Shaping a minibinder against an AraC-like DNA-binding protein

A phenylalanine near the end of the target chain, three places before a tryptophan, gives this site an aromatic landmark. The target is an AraC-like DNA-binding protein from an unclassified Aminobacter, possibly just one domain of it. Every structure and outcome here comes from computation, and none from experiment.

The target sequence is: MVMLRIAGGEELVPSGSGAKSGILQRFRQLVEMNFRSHWPVARYAEALGVSADRLHSICTSEIGKSPKALISERLAHEAALRLERSSLTIEQLGHALGFHDPAHFSSFFKQMIGVPPGRYRKIAASLQQEGRNAPTPGFADWP

The 65-residue starting binder is: MNKKKKVKKRYKKDLKELKKQFEKAKKIVESHDGDDSDDAILVLTYLYRKAQRRLKYQFWLRLNQ

Modelled complex:
């Protein structure tokens, strides 16, 4: 089965000036290192040396998404990968991703993906079984 | 130079193949009527959009090498 990985339907590669591109690239790196710690946007902005409003403006003008949305998408993508690739229980997975309450993790995942995590796991496995015809490159989906 | 044309042609081919696989999978899921088919469509759609984004990123990398 070709595993279809979805993070949006459009190119999100920055094409802005060196200053905006540099901040966005550093933001992406910080999110990659810290998304499991559930940093608020203000903490990312502080680490980048910009205001939260400035960071929001850069993300929306360059990518069309808020910093909050980008962080949430990275977290949901990681959850989906682990549901596909591991046998961790839903509770263990939520904890590994920094959720204190499994119900909160399940609600977050359903909000982002559209189905509860246990159901996602079953459906994704079934879809993989049925569509094994196309290769999928192993690069990161985010942006 | 024809390098850009080759990269763009490869990208359009990959998008077409991905769409073909999505439509095939969607048809199979729709043929299995029930509550699970709605959820399966949501998951399939999520996976499809993710794959589109990955193809677009790889296309950008190839254009910029």

The binder has two helices joined by a loop, and helix 2 makes most of the starting contacts. Each round mutates the working design, the best so far, and is compared with it. Mutations always refer to the binder.

What do I28Y, D36E and V43I do together? The design ranks worse. In helix 1, Y28 rests on the target's E130 and A134, while in the loop E36 trades a salt bridge with target R119 for one with K122. In helix 2, I43 keeps the valine's contacts with target V115, Y120 and I123 and adds L127. The pose shifts, and the added contacts do not explain the decline.

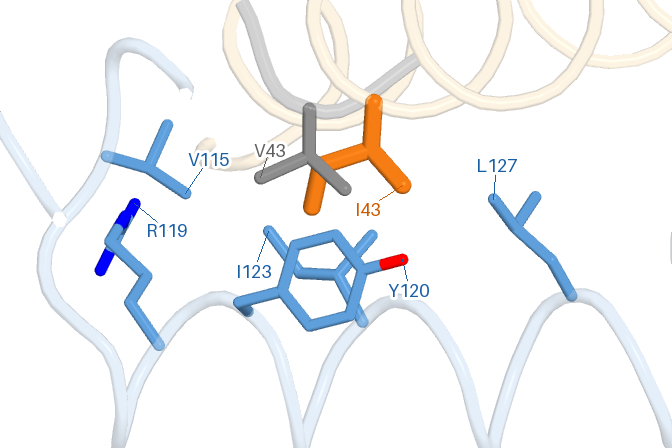
V43I beside target V115, Y120, I123 and L127, with the old side chain gray, the new one orange and target residues blue. Each close-up shows one of several predicted models, with close polar atoms joined by dashes; the description keeps to bonds found in a majority of the models.

How do R49K and R54N fare in helix 2? The ranking hardly moves. Position 49 has no steady contact either way. N54 removes a positive charge near the target's R5 and only grazes V2, but the binder shifts and its W60 leaves target V13, possibly cancelling any relief.

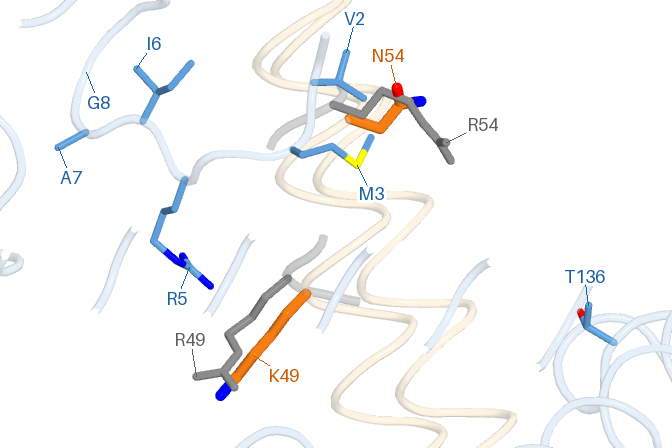
R54N and R49K, with target residues including V2, R5 and A7.

What follows from Y46L and K50N? Computed binding goes down, and the model cannot place the binder reliably. Y46 originally lies against target I113, and K50 hydrogen-bonds to target H77. Both replacements are shorter and may fail to reach, though their effects cannot be separated.

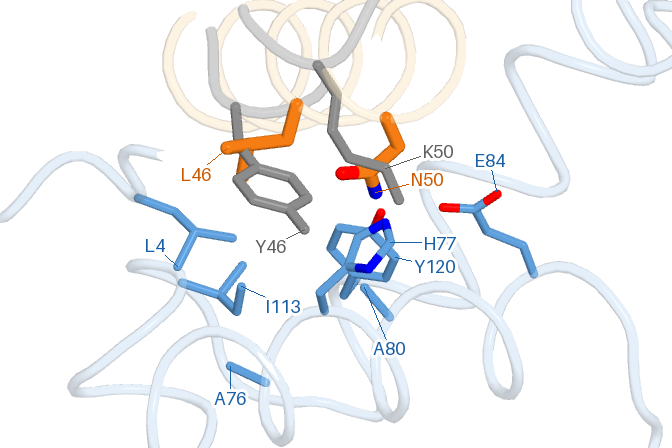
K50N and Y46L, with target residues including H77, E84 and I113.

What about N2E with L42T? The pair is predicted to be advantageous and enters the working design. Position 2 makes no steady contact before or after. T42 sits on target G114 and V115 as the leucine does, and its smaller side chain may let the helix settle differently against this loop. The pose does shift, but neither mutation can claim the credit alone.

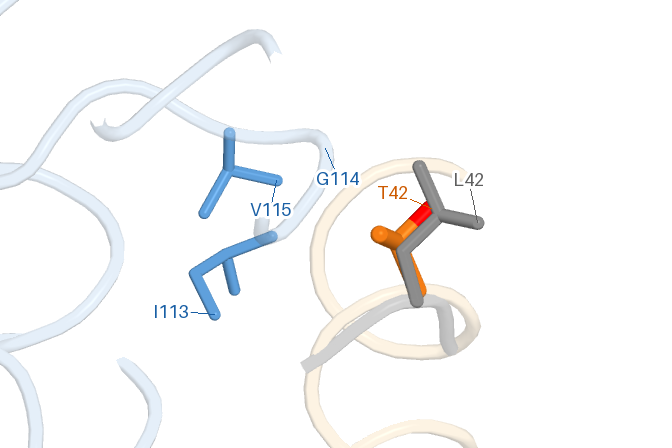
L42T beside target I113, G114 and V115.

How does the interface respond to L18F and V43L? The modelled interaction gets much weaker, with no dependable pose. In the working design, L18 of helix 1 nestles against target F139 and W142, and V43 against V115, Y120 and I123. Both mutations keep hydrophobic character but add bulk, so shape may be the problem.

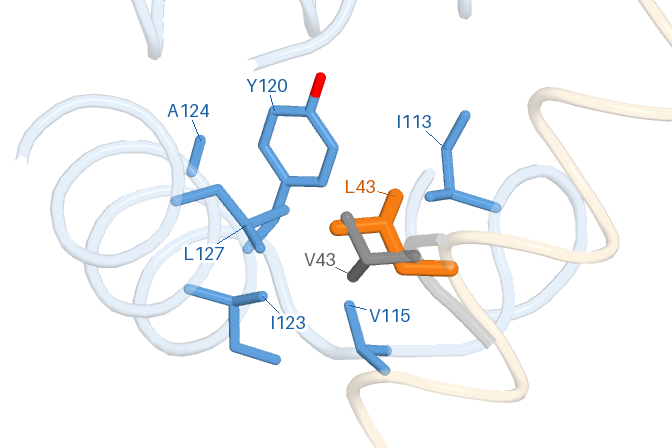
V43L with target V115, Y120, I123, A124 and L127.

What comes of A40Q and L44A in helix 2? The design ranks better, and both are carried forward. Q40 lies against target I123, which the alanine only brushes. A44 gives up the leucine's contact with target L127 but keeps F139. Elsewhere, binder Q21 gains a hydrogen bond to the F139 backbone, A25 meets F139, and L47 meets target A124. Trimming position 44 may make room for this closer fit.

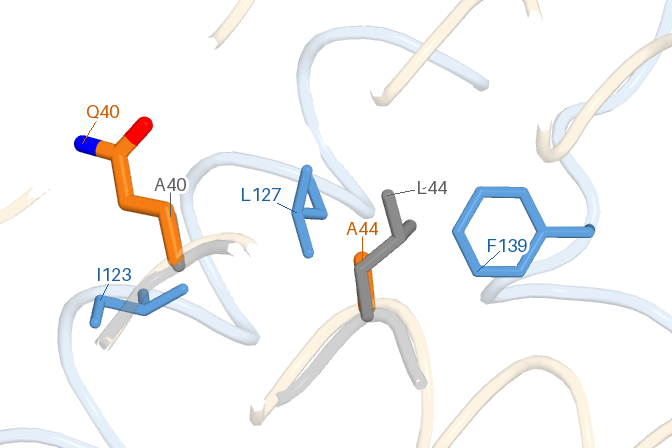
L44A and A40Q with target I123, L127 and F139.

What happens with D36M, D39W and V43L? Computed binding drops sharply, and no trustworthy pose remains. The variant removes two acids near the target's R119, including the salt bridge from D39. It also enlarges V43, which by now touches target A124 as well. Lost charge pairing and crowding are both plausible causes.

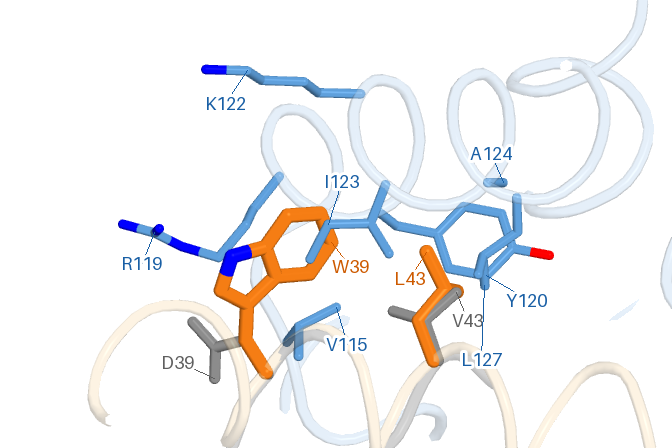
V43L and D39W, laid onto the earlier design's pose, with target V115, R119, Y120 and I123.

Where do D39T and R54K lead? They are predicted to be highly damaging, leaving the binder's position uncertain. Threonine cannot replace the salt bridge between D39 and target R119. Lysine keeps the charge of R54, which rests on target P143, but lacks its flat guanidinium group. Either change could be responsible.

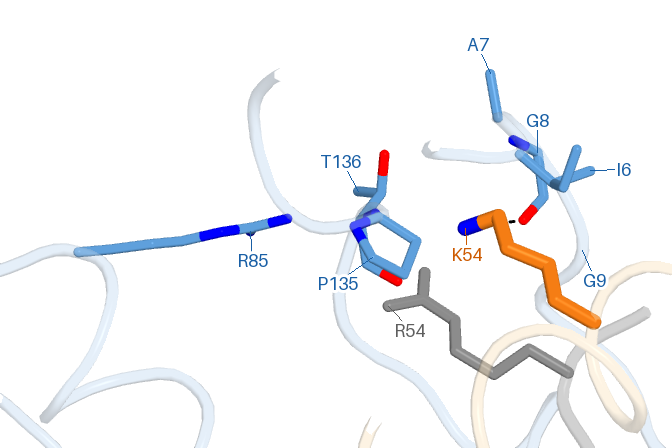
R54K with target residues including A7, G8, R85 and T136.

And L18Q with V43S? The design ranks far worse, again without a reliable pose. Polar groups replace the leucine facing target F139 and W142 and the valine facing V115, Y120, I123 and A124. Burying them against such nonpolar surfaces is probably costly.

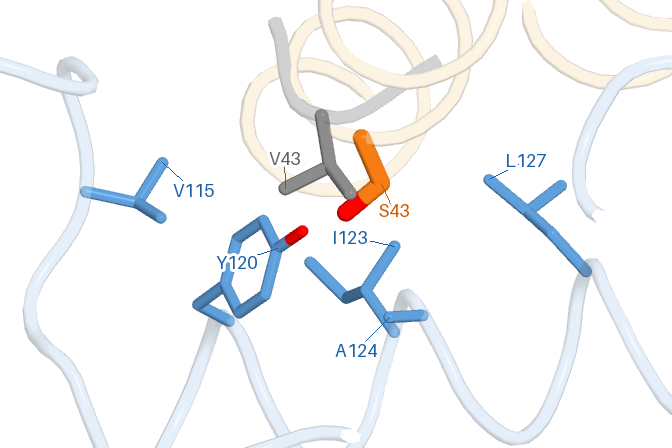
V43S, laid onto the earlier design's pose, with target V115, Y120, I123, A124 and L127.

What is the effect of A44V and Y48D? The modelled interaction weakens greatly. Both original helix 2 residues touch target F139, whereas V44 meets L127 instead and D48 has no steady partner. The pose shifts, and binder L18, Q21 and F22 lose their contacts with F139 too. A larger residue at 44 and an acid at 48 seem, together, to dismantle the pocket around that ring.

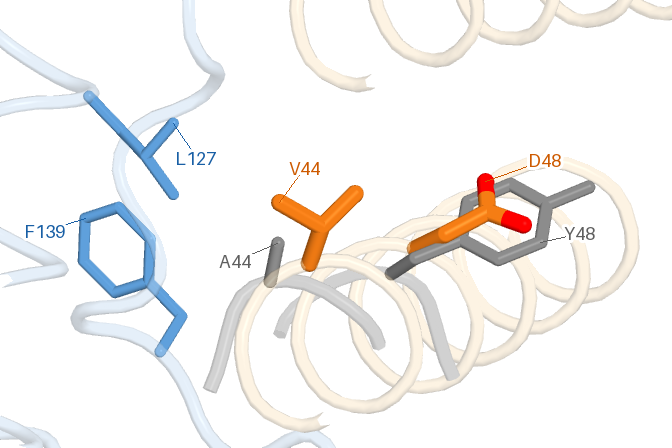
A44V and Y48D with target L127 and F139.

How do L18I, D39W and Y48F fare? Computed binding falls steeply, and the pose is unresolved. The changes at 18 and 48 are conservative, though both residues border target F139. W39 puts a large ring where an acid pairs with target R119, making it a likely but unproven culprit.

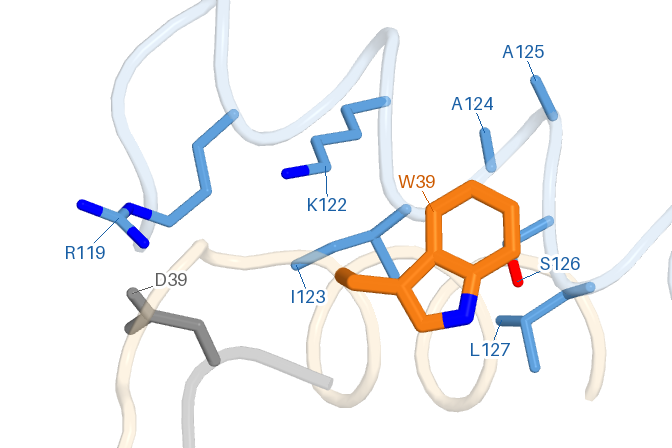
D39W, laid onto the earlier design's pose, with target residues including R119, K122 and I123.

What do Q21L, D36V and Q58L bring? The design ranks much worse. Q21 hydrogen-bonds to the target backbone at P137 and F139, which leucine's side chain cannot do. V36 still only skims target R119, and L58 loses a light touch on W142 and P143. The binder shifts and its L18, F22 and A25 leave F139, suggesting that the glutamine helps hold this stretch of target in place.

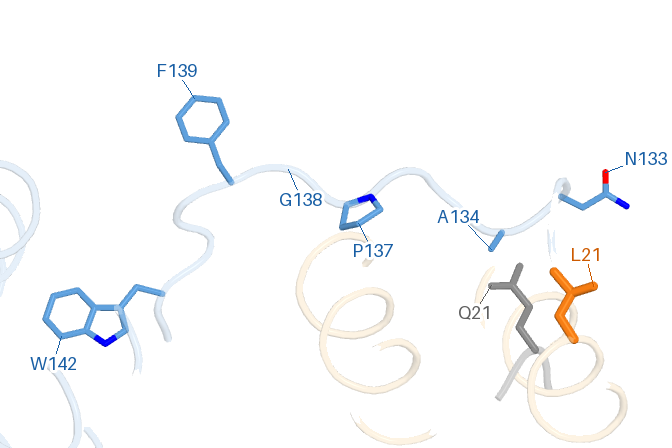
Q21L with target P137, G138, F139 and W142.

What about Q21V with K50D? The pair is predicted to be damaging. V21 touches target T136 but forfeits the backbone hydrogen bonds, and binder A25 and A44 lose F139. D50 hydrogen-bonds to target H77, yet gives up the lysine's salt bridge with E84 and brings a like charge toward it. Both lost polar interactions may contribute.

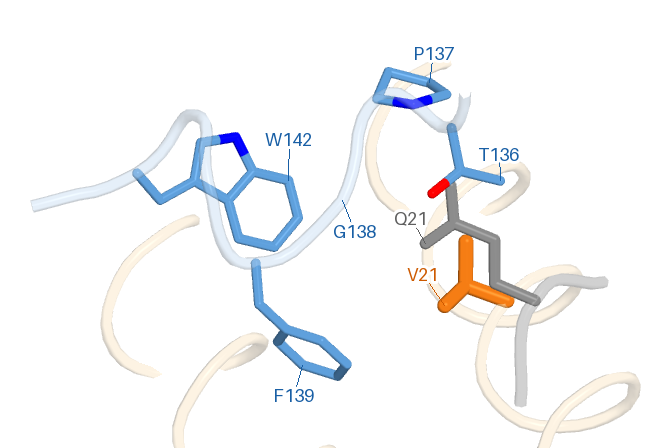
Q21V with target T136, P137, G138 and F139.

How does the design take L18I and D39N? They are predicted to be tolerated, with no clear gain, and are not kept. I18 preserves the contacts with target F139 and W142. N39 stays on target V115 but loses the R119 salt bridge. That bridge therefore looks dispensable here, and if W39 or T39 is at fault in the earlier rounds, shape may matter more than charge.

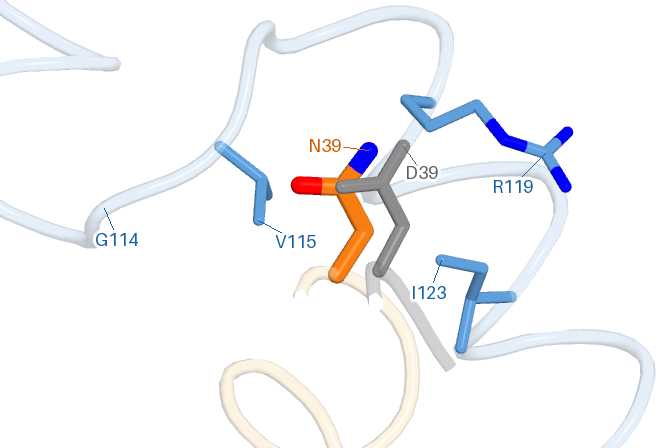
D39N with target G114, V115, R119 and I123.

What results from D14E, L18I and A51L? Computed binding goes down a long way. All three original residues touch target W142, and none of the replacements keeps a steady contact. The pose shifts, taking binder Q21, F22 and A25 away from F139. Since I18 is accommodated in the previous round, suspicion falls on the longer E14 or on L51 crowding the tryptophan.

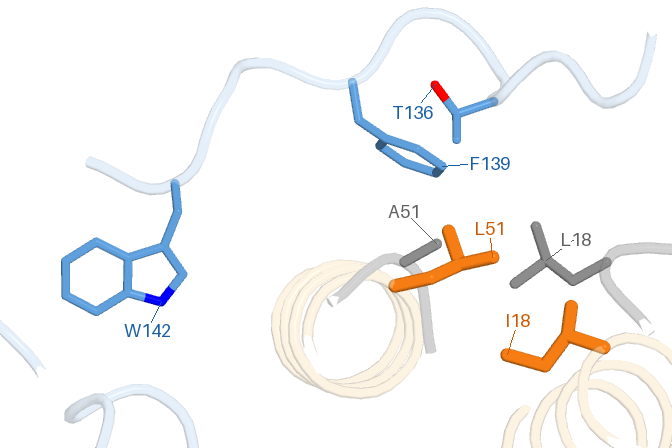
A51L and L18I with target T136, F139 and W142.

How about D36N, A51R and Q58S? The modelled interaction gets weaker. N36 gains a hydrogen bond to target R119, but R51 leaves W142 and merely grazes Q128, and S58 has no steady contact. Binder L18, Q21 and F22 lose F139 as the pose moves. This again hints that position 51 has little room.

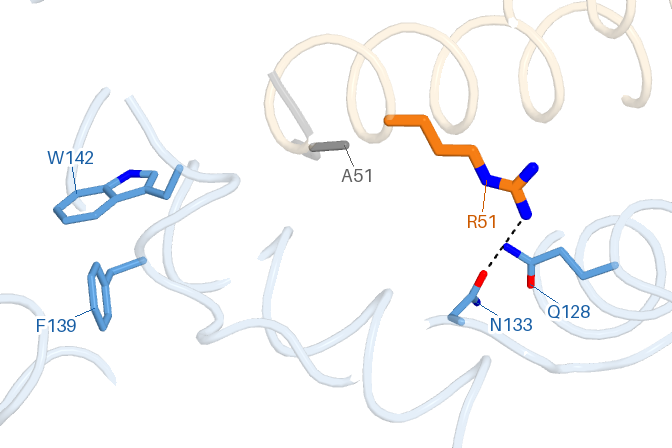
A51R with target Q128, N133, F139 and W142.

What do K24Y, A25L and K50R do? The design ranks better, and all three join the working design. In helix 1, Y24 replaces a lysine with no steady contact, hydrogen-bonding to target E130 and lying along N133 and A134. L25 keeps target F139 and adds E130, while R50 retains the H77 contact and E84 salt bridge. Binder E17 and K20 now reach W142 and T136, and Q21 moves its backbone hydrogen bond from F139 to G131. The wider helix 1 footprint may explain the gain, although A44 loses F139 and L47 loses A140.

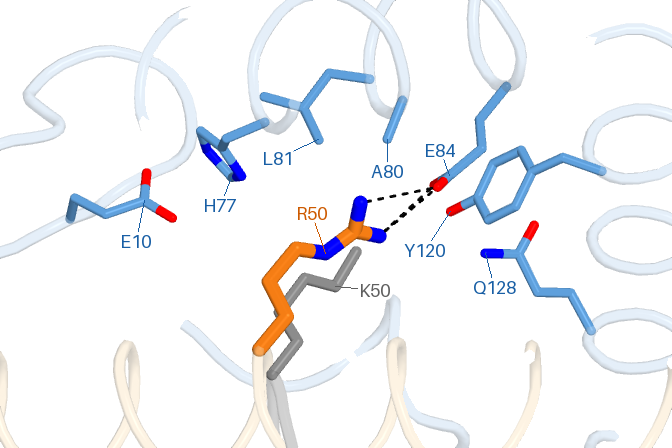
K50R with target residues including H77, A80, L81 and E84.

What changes with K20I and E30L in helix 1? Computed binding stays about level, so the working design stands. I20 rests on target T136 as the lysine does, and position 30 has no steady contact in either form. New hydrogen bonds from binder E17 and Q21 to target T136 and P137 bring no evident benefit.

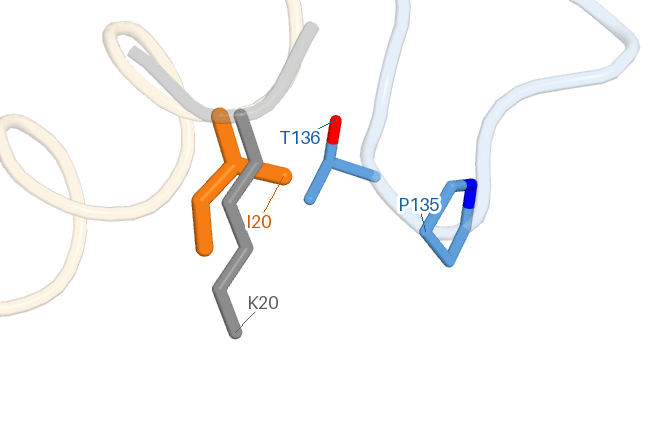
K20I beside target P135 and T136.

And what of H32R with L61A? The ranking is essentially unchanged, and neither is kept. R32 adds a salt bridge to target E130 where histidine has no steady partner. Position 61 stays clear of the target, while binder Y57 loses V13. The new bridge may be too exposed to water to add much.

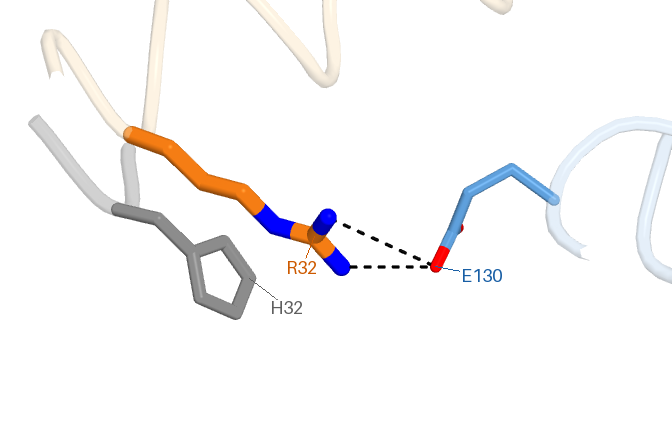
H32R beside target E130.

The best design overall comes from round 17 and carries N2E, K24Y, A25L, A40Q, L42T, L44A and K50R. It ranks far better than the start, with a confidently predicted interface.

Its sequence is: MEKKKKVKKRYKKDLKELKKQFEYLKKIVESHDGDDSDDQITVATYLYRRAQRRLKYQFWLRLNQ

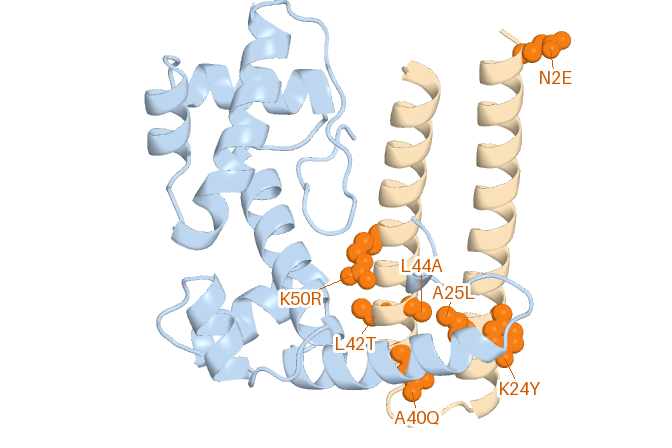
The final complex, with the target pale blue, the binder pale orange and side chains that differ from the start as orange spheres.

The predictions favor a binder that encloses the target's F139 and W142 with both helices. That means leucine or isoleucine at binder position 18, with F22, L25, L47 and Y48 around the phenylalanine, and small residues at 44 and 51. A glutamine at 21 supplies hydrogen bonds to the target backbone, and a tyrosine at 24 extends the interface to E130.

Along helix 2, they favor valine at 43 against target V115, Y120 and I123, flanked by Q40 and T42, with tyrosine at 46 against I113. Position 50 suits lysine or arginine near target H77 and E84, and position 39 suits aspartate or asparagine near V115 and R119.

The changes to avoid are extra bulk at 39, 43, 44 or 51, polar residues at 18 or 43, an acid at 48 or 50, and a nonpolar residue at 21. Each appears only alongside other mutations, so these warnings are inferences from the modelled outcomes.